Designing a minibinder for a Rhodonellum DUF3024 protein

The surface this binder covers runs from a helix and its neighboring loop, across a set of strands, to further loops and the end of the target's chain. It mixes nonpolar side chains with charged ones and exposed backbone. The target is a DUF3024 domain-containing protein from Rhodonellum, possibly just one domain of it, and the binder is a helical protein of 69 residues. All structures and binding effects described here are computed, not measured.

Target sequence: MEFNPFHLREIQSILNPWLEEKRPPVELREEMDLQCTIKDQNIVLEEISPSFRSPTIKLTIPLAKITFVNAKNEWKIYWMRASGKWELYKPDKKISTLEEILKEISDDPYGCFFG

Starting binder: DPEELLEWFQRYMDRDERRMRRYERENEEAREELVAQARYVPFRLAAKLAKQNPGLLFRLLAFYRRRFQ

Predicted structure:
């Protein structure tokens, strides 16, 4: 199931400026960068960096997943555990909109996304 | 601007250090790989910064020594 084109455009209009603000300075992006991928109504924030084992290969490390659940008409937020499993993010406050979700990820009050 | 780059790097390392401590608590097997990668990225960033901004070298080395003492 994909986002319809209208929702995708709205999502990107909010997501893309936020991502540009979070990305490292241009000079450093070969060494570490951030990207978002959108697939199957998931938005996944990822860190990209050269692998310590084989530096000619870039590793992609998932940091956050934002899922739209059609049945409930709501967003869910997940963070990546060291085990490789996504865990549901349950803050003590109500977070409803994509803009609020991106601000929460930026603030990272529990160190779940960036540390 | 070299000062802004250094400030960005310092904030990144602070967050990266907290992330490494979290990995160390969560999972011994995955921990080694994730910690190794998390140590490697700051090394690459510092090397890039020092190469492009030679005036930052001693500040980068001093900062690194405090973190890995």
């Amino acid at each position: 199931m994909e986002f319809n084109p209208f929702h995708l455009r709205e999502i990107q209009s909010i997501l893309n400026p936020w991502l540009e603000e979070k990305r490292p300075p241009v000079e450093l992006r070969e060494e570490m960068d951030l990207q978002c991928t959108i697939k199957d109504q998931n938005i996944v924030l990822e860190e990209i960096s050269p692998s310590f084992r084989s530096p000619t290969i870039k590793l992609t490390i998932p940091l956050a997943k934002i899922t739209f659940v059609n049945a409930k008409n709501e967003w869910k937020i997940y963070w990546m555990r060291a085990s490789g499993k996504w865990e549901l993010y349950k803050p003590d406050k109500k977070i409803s909109t994509l803009e609020e979700i991106l601000k929460e990820i930026s603030d990272d009050p529990y160190g779940c996304f960036f540390g | 601007d070299p000062e802004e780059l250094l400030e960005w790097f310092q904030r990144y390392m602070d967050r990266d250090e907290r992330r490494m401590r979290r990995y160390e608590r969560e999972n011994e097997e995955a921990r080694e790989e994730l910690v190794a990668q998390a140590r490697y990225v700051p090394f690459r960033l510092a090397a890039k910064l020092a190469k492009q901004n030679p005036g930052l070298l001693f500040r980068l080395l001093a900062f690194y020594r405090r973190r890995f003492q």

Every substitution is made in the binder. Each design is built on the current lead, the best design so far, and compared with it. The starting binder is the first lead.

1. Could Val41 to Phe, together with Gln52 to Leu, weaken the interaction with the target? Prediction: yes, it likely weakens it greatly. In the binder's second helix, Val41 rests against target Met32, while Gln52 only grazes target Glu27. The variant has no reliable modelled placement, so its new contacts are unknown. A phenyl ring may be too bulky for the valine's space, but neither substitution is tested alone. The starting binder remains the lead.

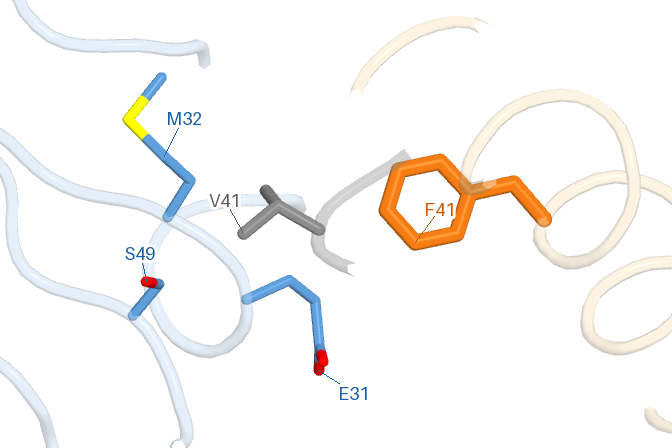
Val41 to Phe, overlaid on the earlier pose near target Glu31, Met32 and Ser49, with the old side chain gray, the new one orange and target residues blue. Only one of the repeated predictions is pictured each time, with dashes for its possible hydrogen bonds; the text counts only contacts that most of the models share.

2. Does binding get worse or better with Arg22 to Val? Prediction: most likely neither. Arg22, in the binder's first helix, lies against target Trp79, whereas the shorter valine touches target Gly111. Elsewhere, binder Tyr12 loses its hydrogen bond to target Glu47, and binder Glu33 stops packing against target Phe52. The position seems not to need a long, charged side chain, but with no gain the lead keeps arginine.

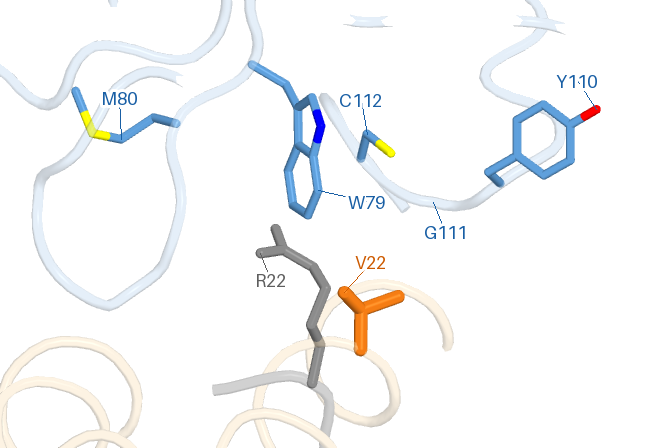
Arg22 to Val, with target Trp79, Met80 and Gly111.

3. Does Arg15 to Gln, paired with Leu45 to Met, make the binder hold the target better? Prediction: yes, binding goes up. Arg15, in the first helix, places a positive charge near target Lys22. Glutamine removes that pairing of like charges and still touches target Phe114. In the second helix, Met45 keeps the leucine's contacts with target Leu28 and Glu31 and also reaches target Met32. Less repulsion, fuller packing or both could explain the gain, which comes although binder Tyr12 loses its hydrogen bond to target Glu47 and binder Lys48 leaves target Leu28. Both substitutions are carried forward.

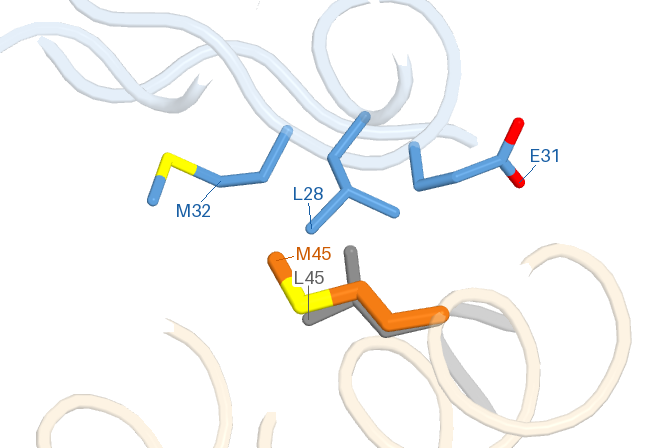
Leu45 to Met, with target Leu28, Glu31 and Met32.

4. What is the verdict on Trp8 to Phe: a help, a hindrance or neither? Prediction: a help. In the first helix, both rings sit against target Pro24, Pro25, Leu28 and Met32. With phenylalanine, binder Tyr12 regains its hydrogen bond to target Glu47 and packs against it, while binder Met45 loses touch with target Glu31. The smaller ring may cover this nonpolar patch while letting its neighbors settle more comfortably. This design becomes the current lead.

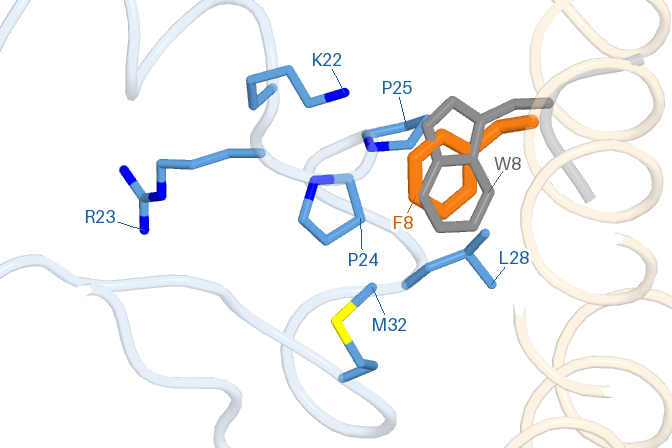
Trp8 to Phe, with target Pro24, Pro25, Leu28 and Met32.

5. Could Met45 to Glu weaken the interaction? Prediction: yes, probably by a lot. In the current lead, Met45 nestles against target Leu28 and Met32, and the variant yields no trustworthy bound structure. Glutamate would bring a charge onto a greasy surface, close to the similarly charged target Glu31, which plausibly explains the loss. Methionine stays.

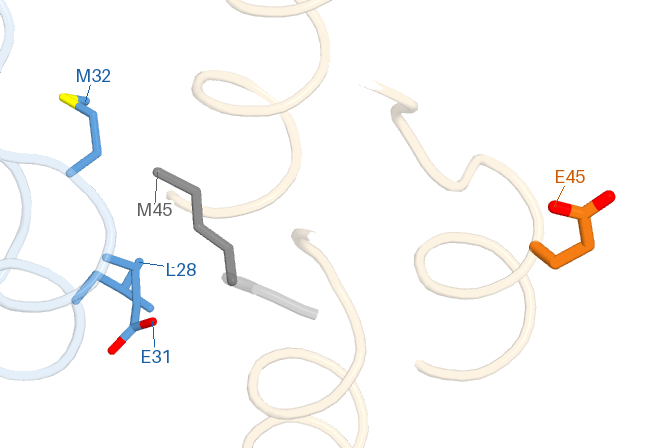
Met45 to Glu, overlaid on the earlier pose near target Leu28, Glu31 and Met32.

6. Is binding worse or better with Tyr40 to Phe? Prediction: worse, most likely. From the second helix, either ring lies across target Pro50, Ser51, Phe52 and Pro55, and binder Leu5 even gains contact with target Leu28. Only a hydroxyl is removed, and the contacts do not show why it matters. The lead keeps tyrosine.

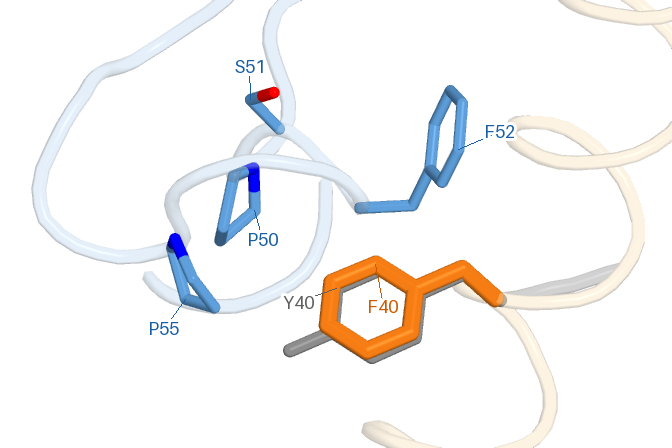
Tyr40 to Phe, with target Pro50, Ser51, Phe52 and Pro55.

7. Do Tyr12 to Arg and Gln15 to Val improve binding? Prediction: no, the design binds far worse. In the first helix, Tyr12 touches target Met32 and both packs against and hydrogen-bonds to target Glu47. Arginine still touches Met32 but meets Glu47 through a salt bridge. Val15 keeps the contact with target Phe114, whose backbone gains a hydrogen bond from binder Arg19. These contacts hardly explain so large a drop. The aromatic ring may be missed, or the branched valine may suit the helix poorly. Neither substitution is kept.

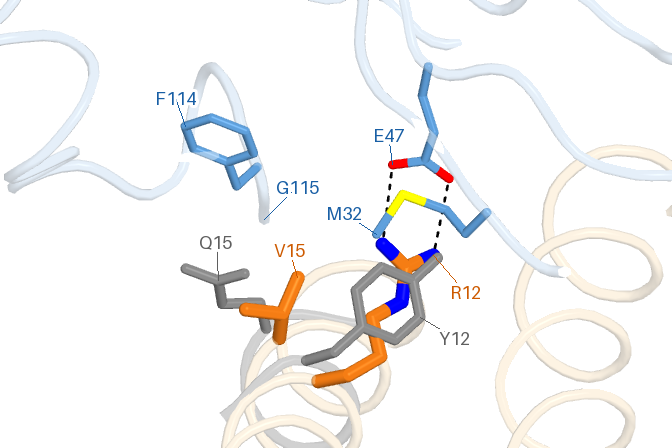
Tyr12 to Arg and Gln15 to Val, with target Met32, Glu47 and Phe114.

8. Is Asp14 to Glu a help, a hindrance or neither? Prediction: a hindrance. Neither side chain makes lasting contact with the target from this spot in the first helix. Binder Tyr12 does stop packing against target Glu47, so the effect may be indirect. Aspartate stays.

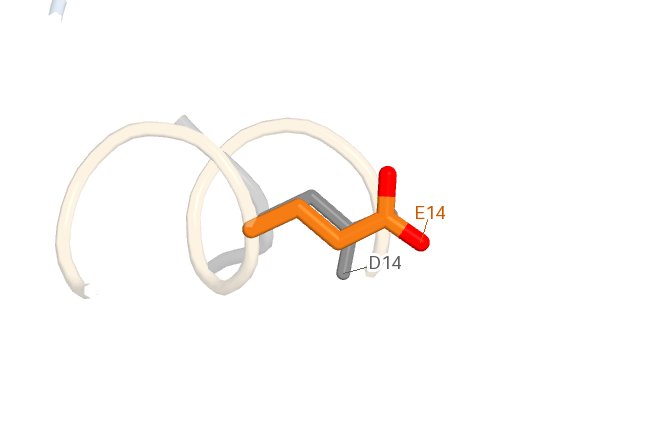
Asp14 to Glu, with no target residue near enough to draw.

9. Could Asp1 to Ser, along with Pro54 to Gly, weaken the interaction? Prediction: yes, it likely does. Position 1 begins the binder's chain and position 54 lies in its third helix. Neither engages the target before or after, so contacts offer no explanation. Flexible glycine could loosen the fold, though the serine may also contribute. The lead is unchanged.

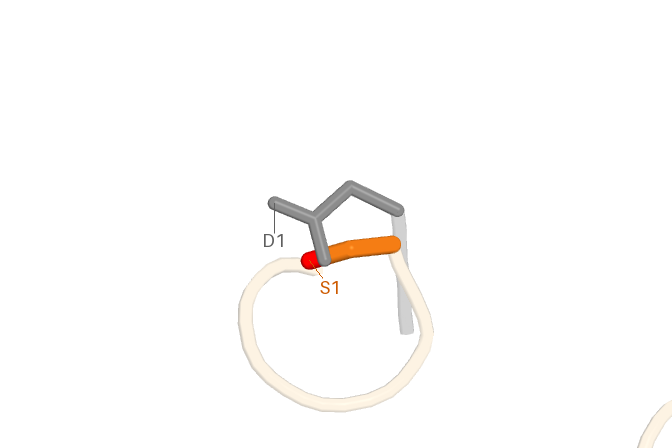
Asp1 to Ser, with no target residue within drawing range.

10. Does binding get worse or better with Phe63 to Thr? Prediction: most likely worse. This third-helix position has no consistent target contact with either side chain. Replacing a large nonpolar ring with a small polar group may weaken the packing that supports the binding helices. Phenylalanine is retained.

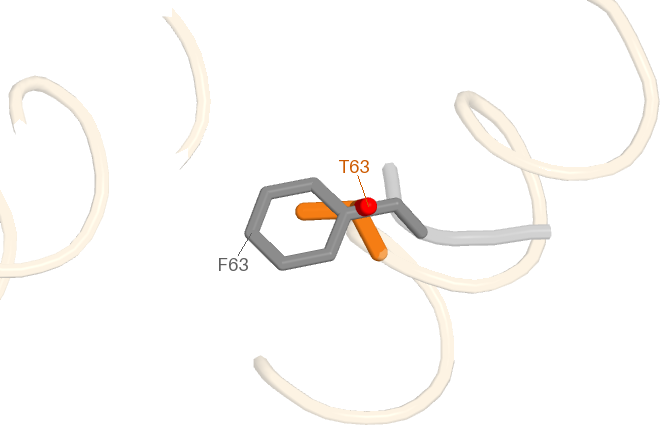
Phe63 to Thr, with no target residue close enough to appear.

11. Does Gln37 to Leu make the binder grip the target better? Prediction: no, it binds much worse. Gln37, in the second helix, hydrogen-bonds to target Ser49 and to the backbone of target Pro50 and Phe52, while packing against target Ser51, Phe52 and Leu59. The leucine variant cannot be placed on the target with confidence. Leucine is similar in size but lacks the amide, so it probably leaves those polar groups without a partner. Glutamine stays.

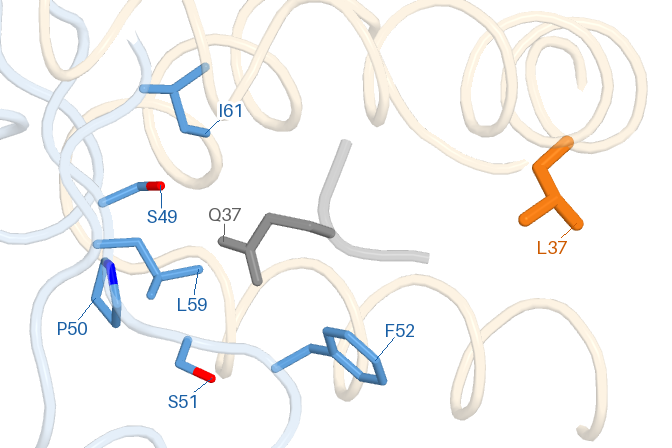
Gln37 to Leu, overlaid on the earlier pose near target Ser49, Pro50, Phe52 and Leu59.

12. How should we judge Glu33 to Leu: help, hindrance or neither? Prediction: a major hindrance. Glu33, in the second helix, packs against target Phe52 and Arg53 and forms a salt bridge with the arginine. Leucine keeps only the Phe52 contact. The charge pairing appears to be worth more than a greasier side chain, and the lead keeps glutamate.

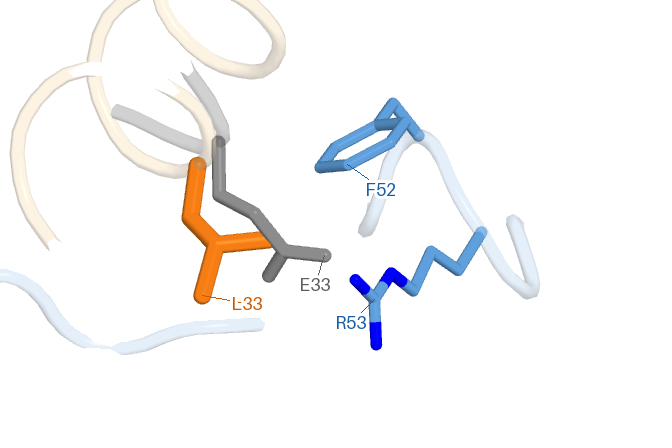
Glu33 to Leu, with target Phe52 and Arg53.

13. Could Arg19 to Glu, combined with Tyr23 to Phe, weaken the interaction? Prediction: yes, likely severely. In the first helix, Arg19 forms a salt bridge with target Glu47, and Tyr23 touches target Ala82. No dependable pose emerges for the variant. Reversing the charge would turn attraction to Glu47 into repulsion, a plausible cause, although the lost tyrosine hydroxyl cannot be ruled out. Both substitutions are set aside.

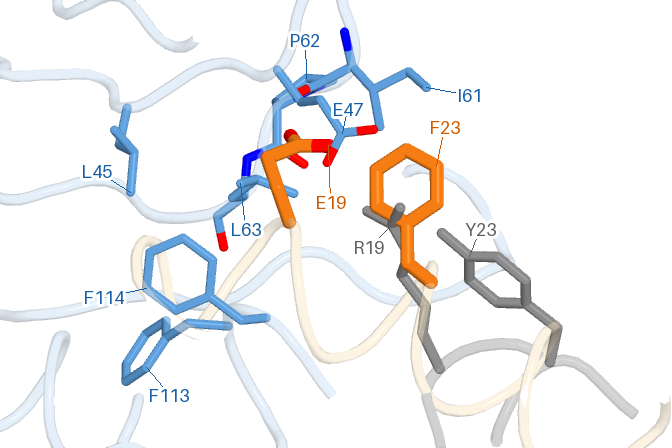
Arg19 to Glu and Tyr23 to Phe, overlaid on the earlier pose near target Glu47, Ile61 and Phe114.

14. Is binding worse or better with Asp1 to Ser plus Lys48 to Arg? Prediction: worse, most likely. Lys48, in the second helix, forms salt bridges with target Glu30 and Glu31. Arginine keeps them and adds packing against Glu30, while binder Val41 gains contact with target Ser49. Position 1 again makes no steady contact, so the interface does not explain the decline. Ser1 also appears in design 9, but is never tested alone. The lead stands.

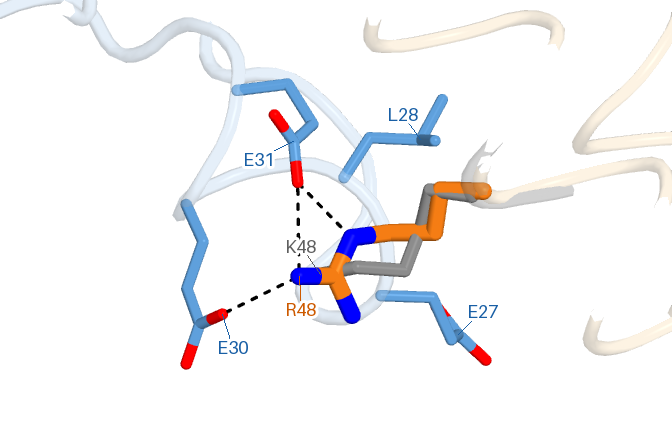
Lys48 to Arg, with target Glu27, Leu28, Glu30 and Glu31.

15. Do Phe8 to Tyr and Arg44 to Lys strengthen binding? Prediction: no, binding drops sharply. Tyr8 keeps the contacts with target Pro24, Pro25 and Met32 but loses target Leu28. In the second helix, Lys44 still touches target Glu31, yet lacks the arginine's salt bridge to it and its packing against target Pro50. Binder Lys48 gains a hydrogen bond to the backbone of target Glu27. A hydroxyl may suit the nonpolar patch poorly, and lysine may lack the necessary reach. Either could account for the loss, and neither is kept.

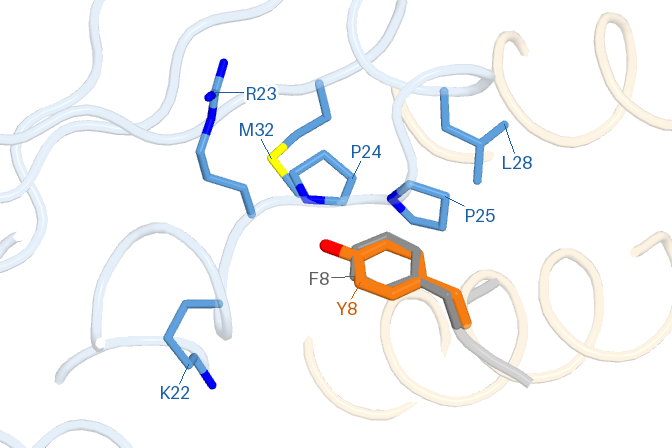
Phe8 to Tyr, with target Pro24, Pro25, Leu28 and Met32.

16. What is the verdict on Leu34 to Phe with Gln37 to Ile: help, hindrance or neither? Prediction: a serious hindrance. In the current lead's second helix, Leu34 touches target Ala82, and Gln37 hydrogen-bonds to target Ser49 and the adjoining backbone. The variant's position on the target is too uncertain to read contacts from. Like leucine in design 11, isoleucine cannot supply those bonds, which may be explanation enough. The effect of Phe34 alone is unknown, and the lead is unchanged.

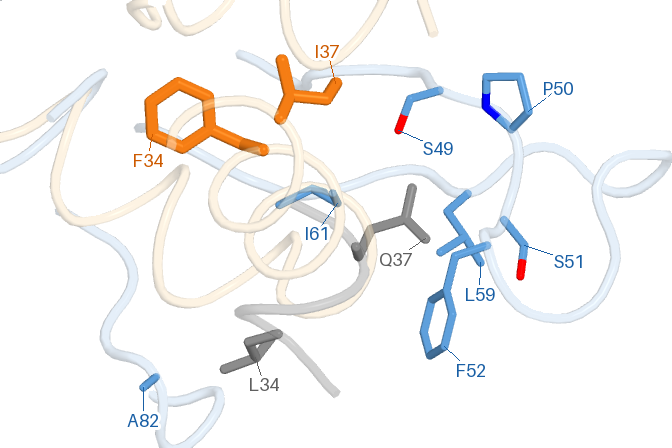
Gln37 to Ile and Leu34 to Phe, overlaid on the earlier pose near target Ser49, Pro50, Phe52 and Ala82.

17. Could Glu28 to Thr, together with Met45 to Arg, weaken the interaction? Prediction: yes, likely by a wide margin. Binder Glu28, in the loop after the first helix, touches target Ala82 and Ser83, and threonine loses both. Arg45 leaves target Leu28, packs against target Glu31 and Met32, and hydrogen-bonds to target Ser49 and the Glu31 backbone. The binder shifts, separating its Phe8 from target Met32, its Leu34 from target Ala82 and its Ala36 from target Phe52. Together with design 5, this suggests that position 45 tolerates charge poorly, though Thr28 may share the blame. Neither substitution is adopted.

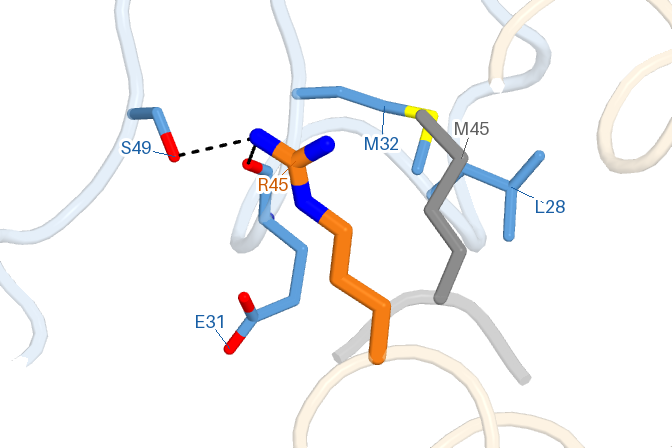
Met45 to Arg, with target Leu28, Glu31, Met32 and Ser49.

The best design overall is design 4, carrying Trp8 to Phe, Arg15 to Gln and Leu45 to Met. It is predicted to bind far better than the starting binder, and its interface is modelled with confidence.

Final binder: DPEELLEFFQRYMDQDERRMRRYERENEEAREELVAQARYVPFRMAAKLAKQNPGLLFRLLAFYRRRFQ

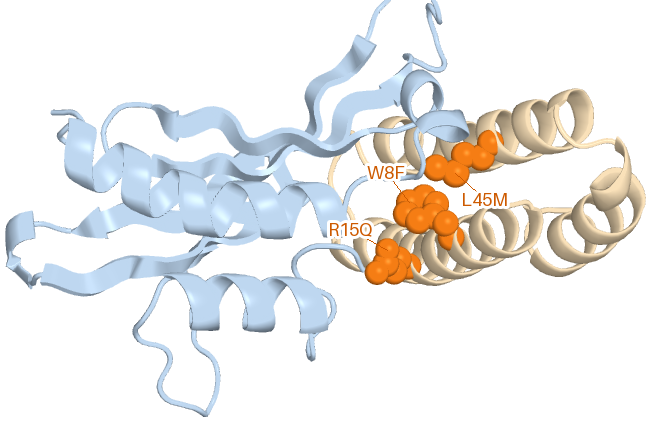
The whole final complex, with the target pale blue, the binder pale orange and side chains that differ from the start as orange spheres.

For the target patch formed by Pro24, Pro25, Leu28 and Met32, the predictions favor nonpolar binder side chains of the right size: phenylalanine over tryptophan at 8, methionine at 45 and, more tentatively, valine at 41. Neutral glutamine at binder position 15, near target Lys22, is favored in combination with that methionine.

Around this patch, the predictions favor matched polar partners. Binder Gln37 supplies an amide for target Ser49 and the nearby backbone, binder Glu33 pairs with target Arg53, and binder Tyr40 covers the adjoining loop. With less certainty, because they change only in pairs, binder Tyr12 and Arg19 suit target Glu47, and binder Arg44 and Lys48 suit the acidic edge at target Glu30 and Glu31.

The predictions argue against charge at binder position 45, nonpolar replacements at 33 or 37, and removing the hydroxyl at 40. They also advise care with binder residues away from the target, such as Asp14 and Phe63, where substitutions lower predicted binding too.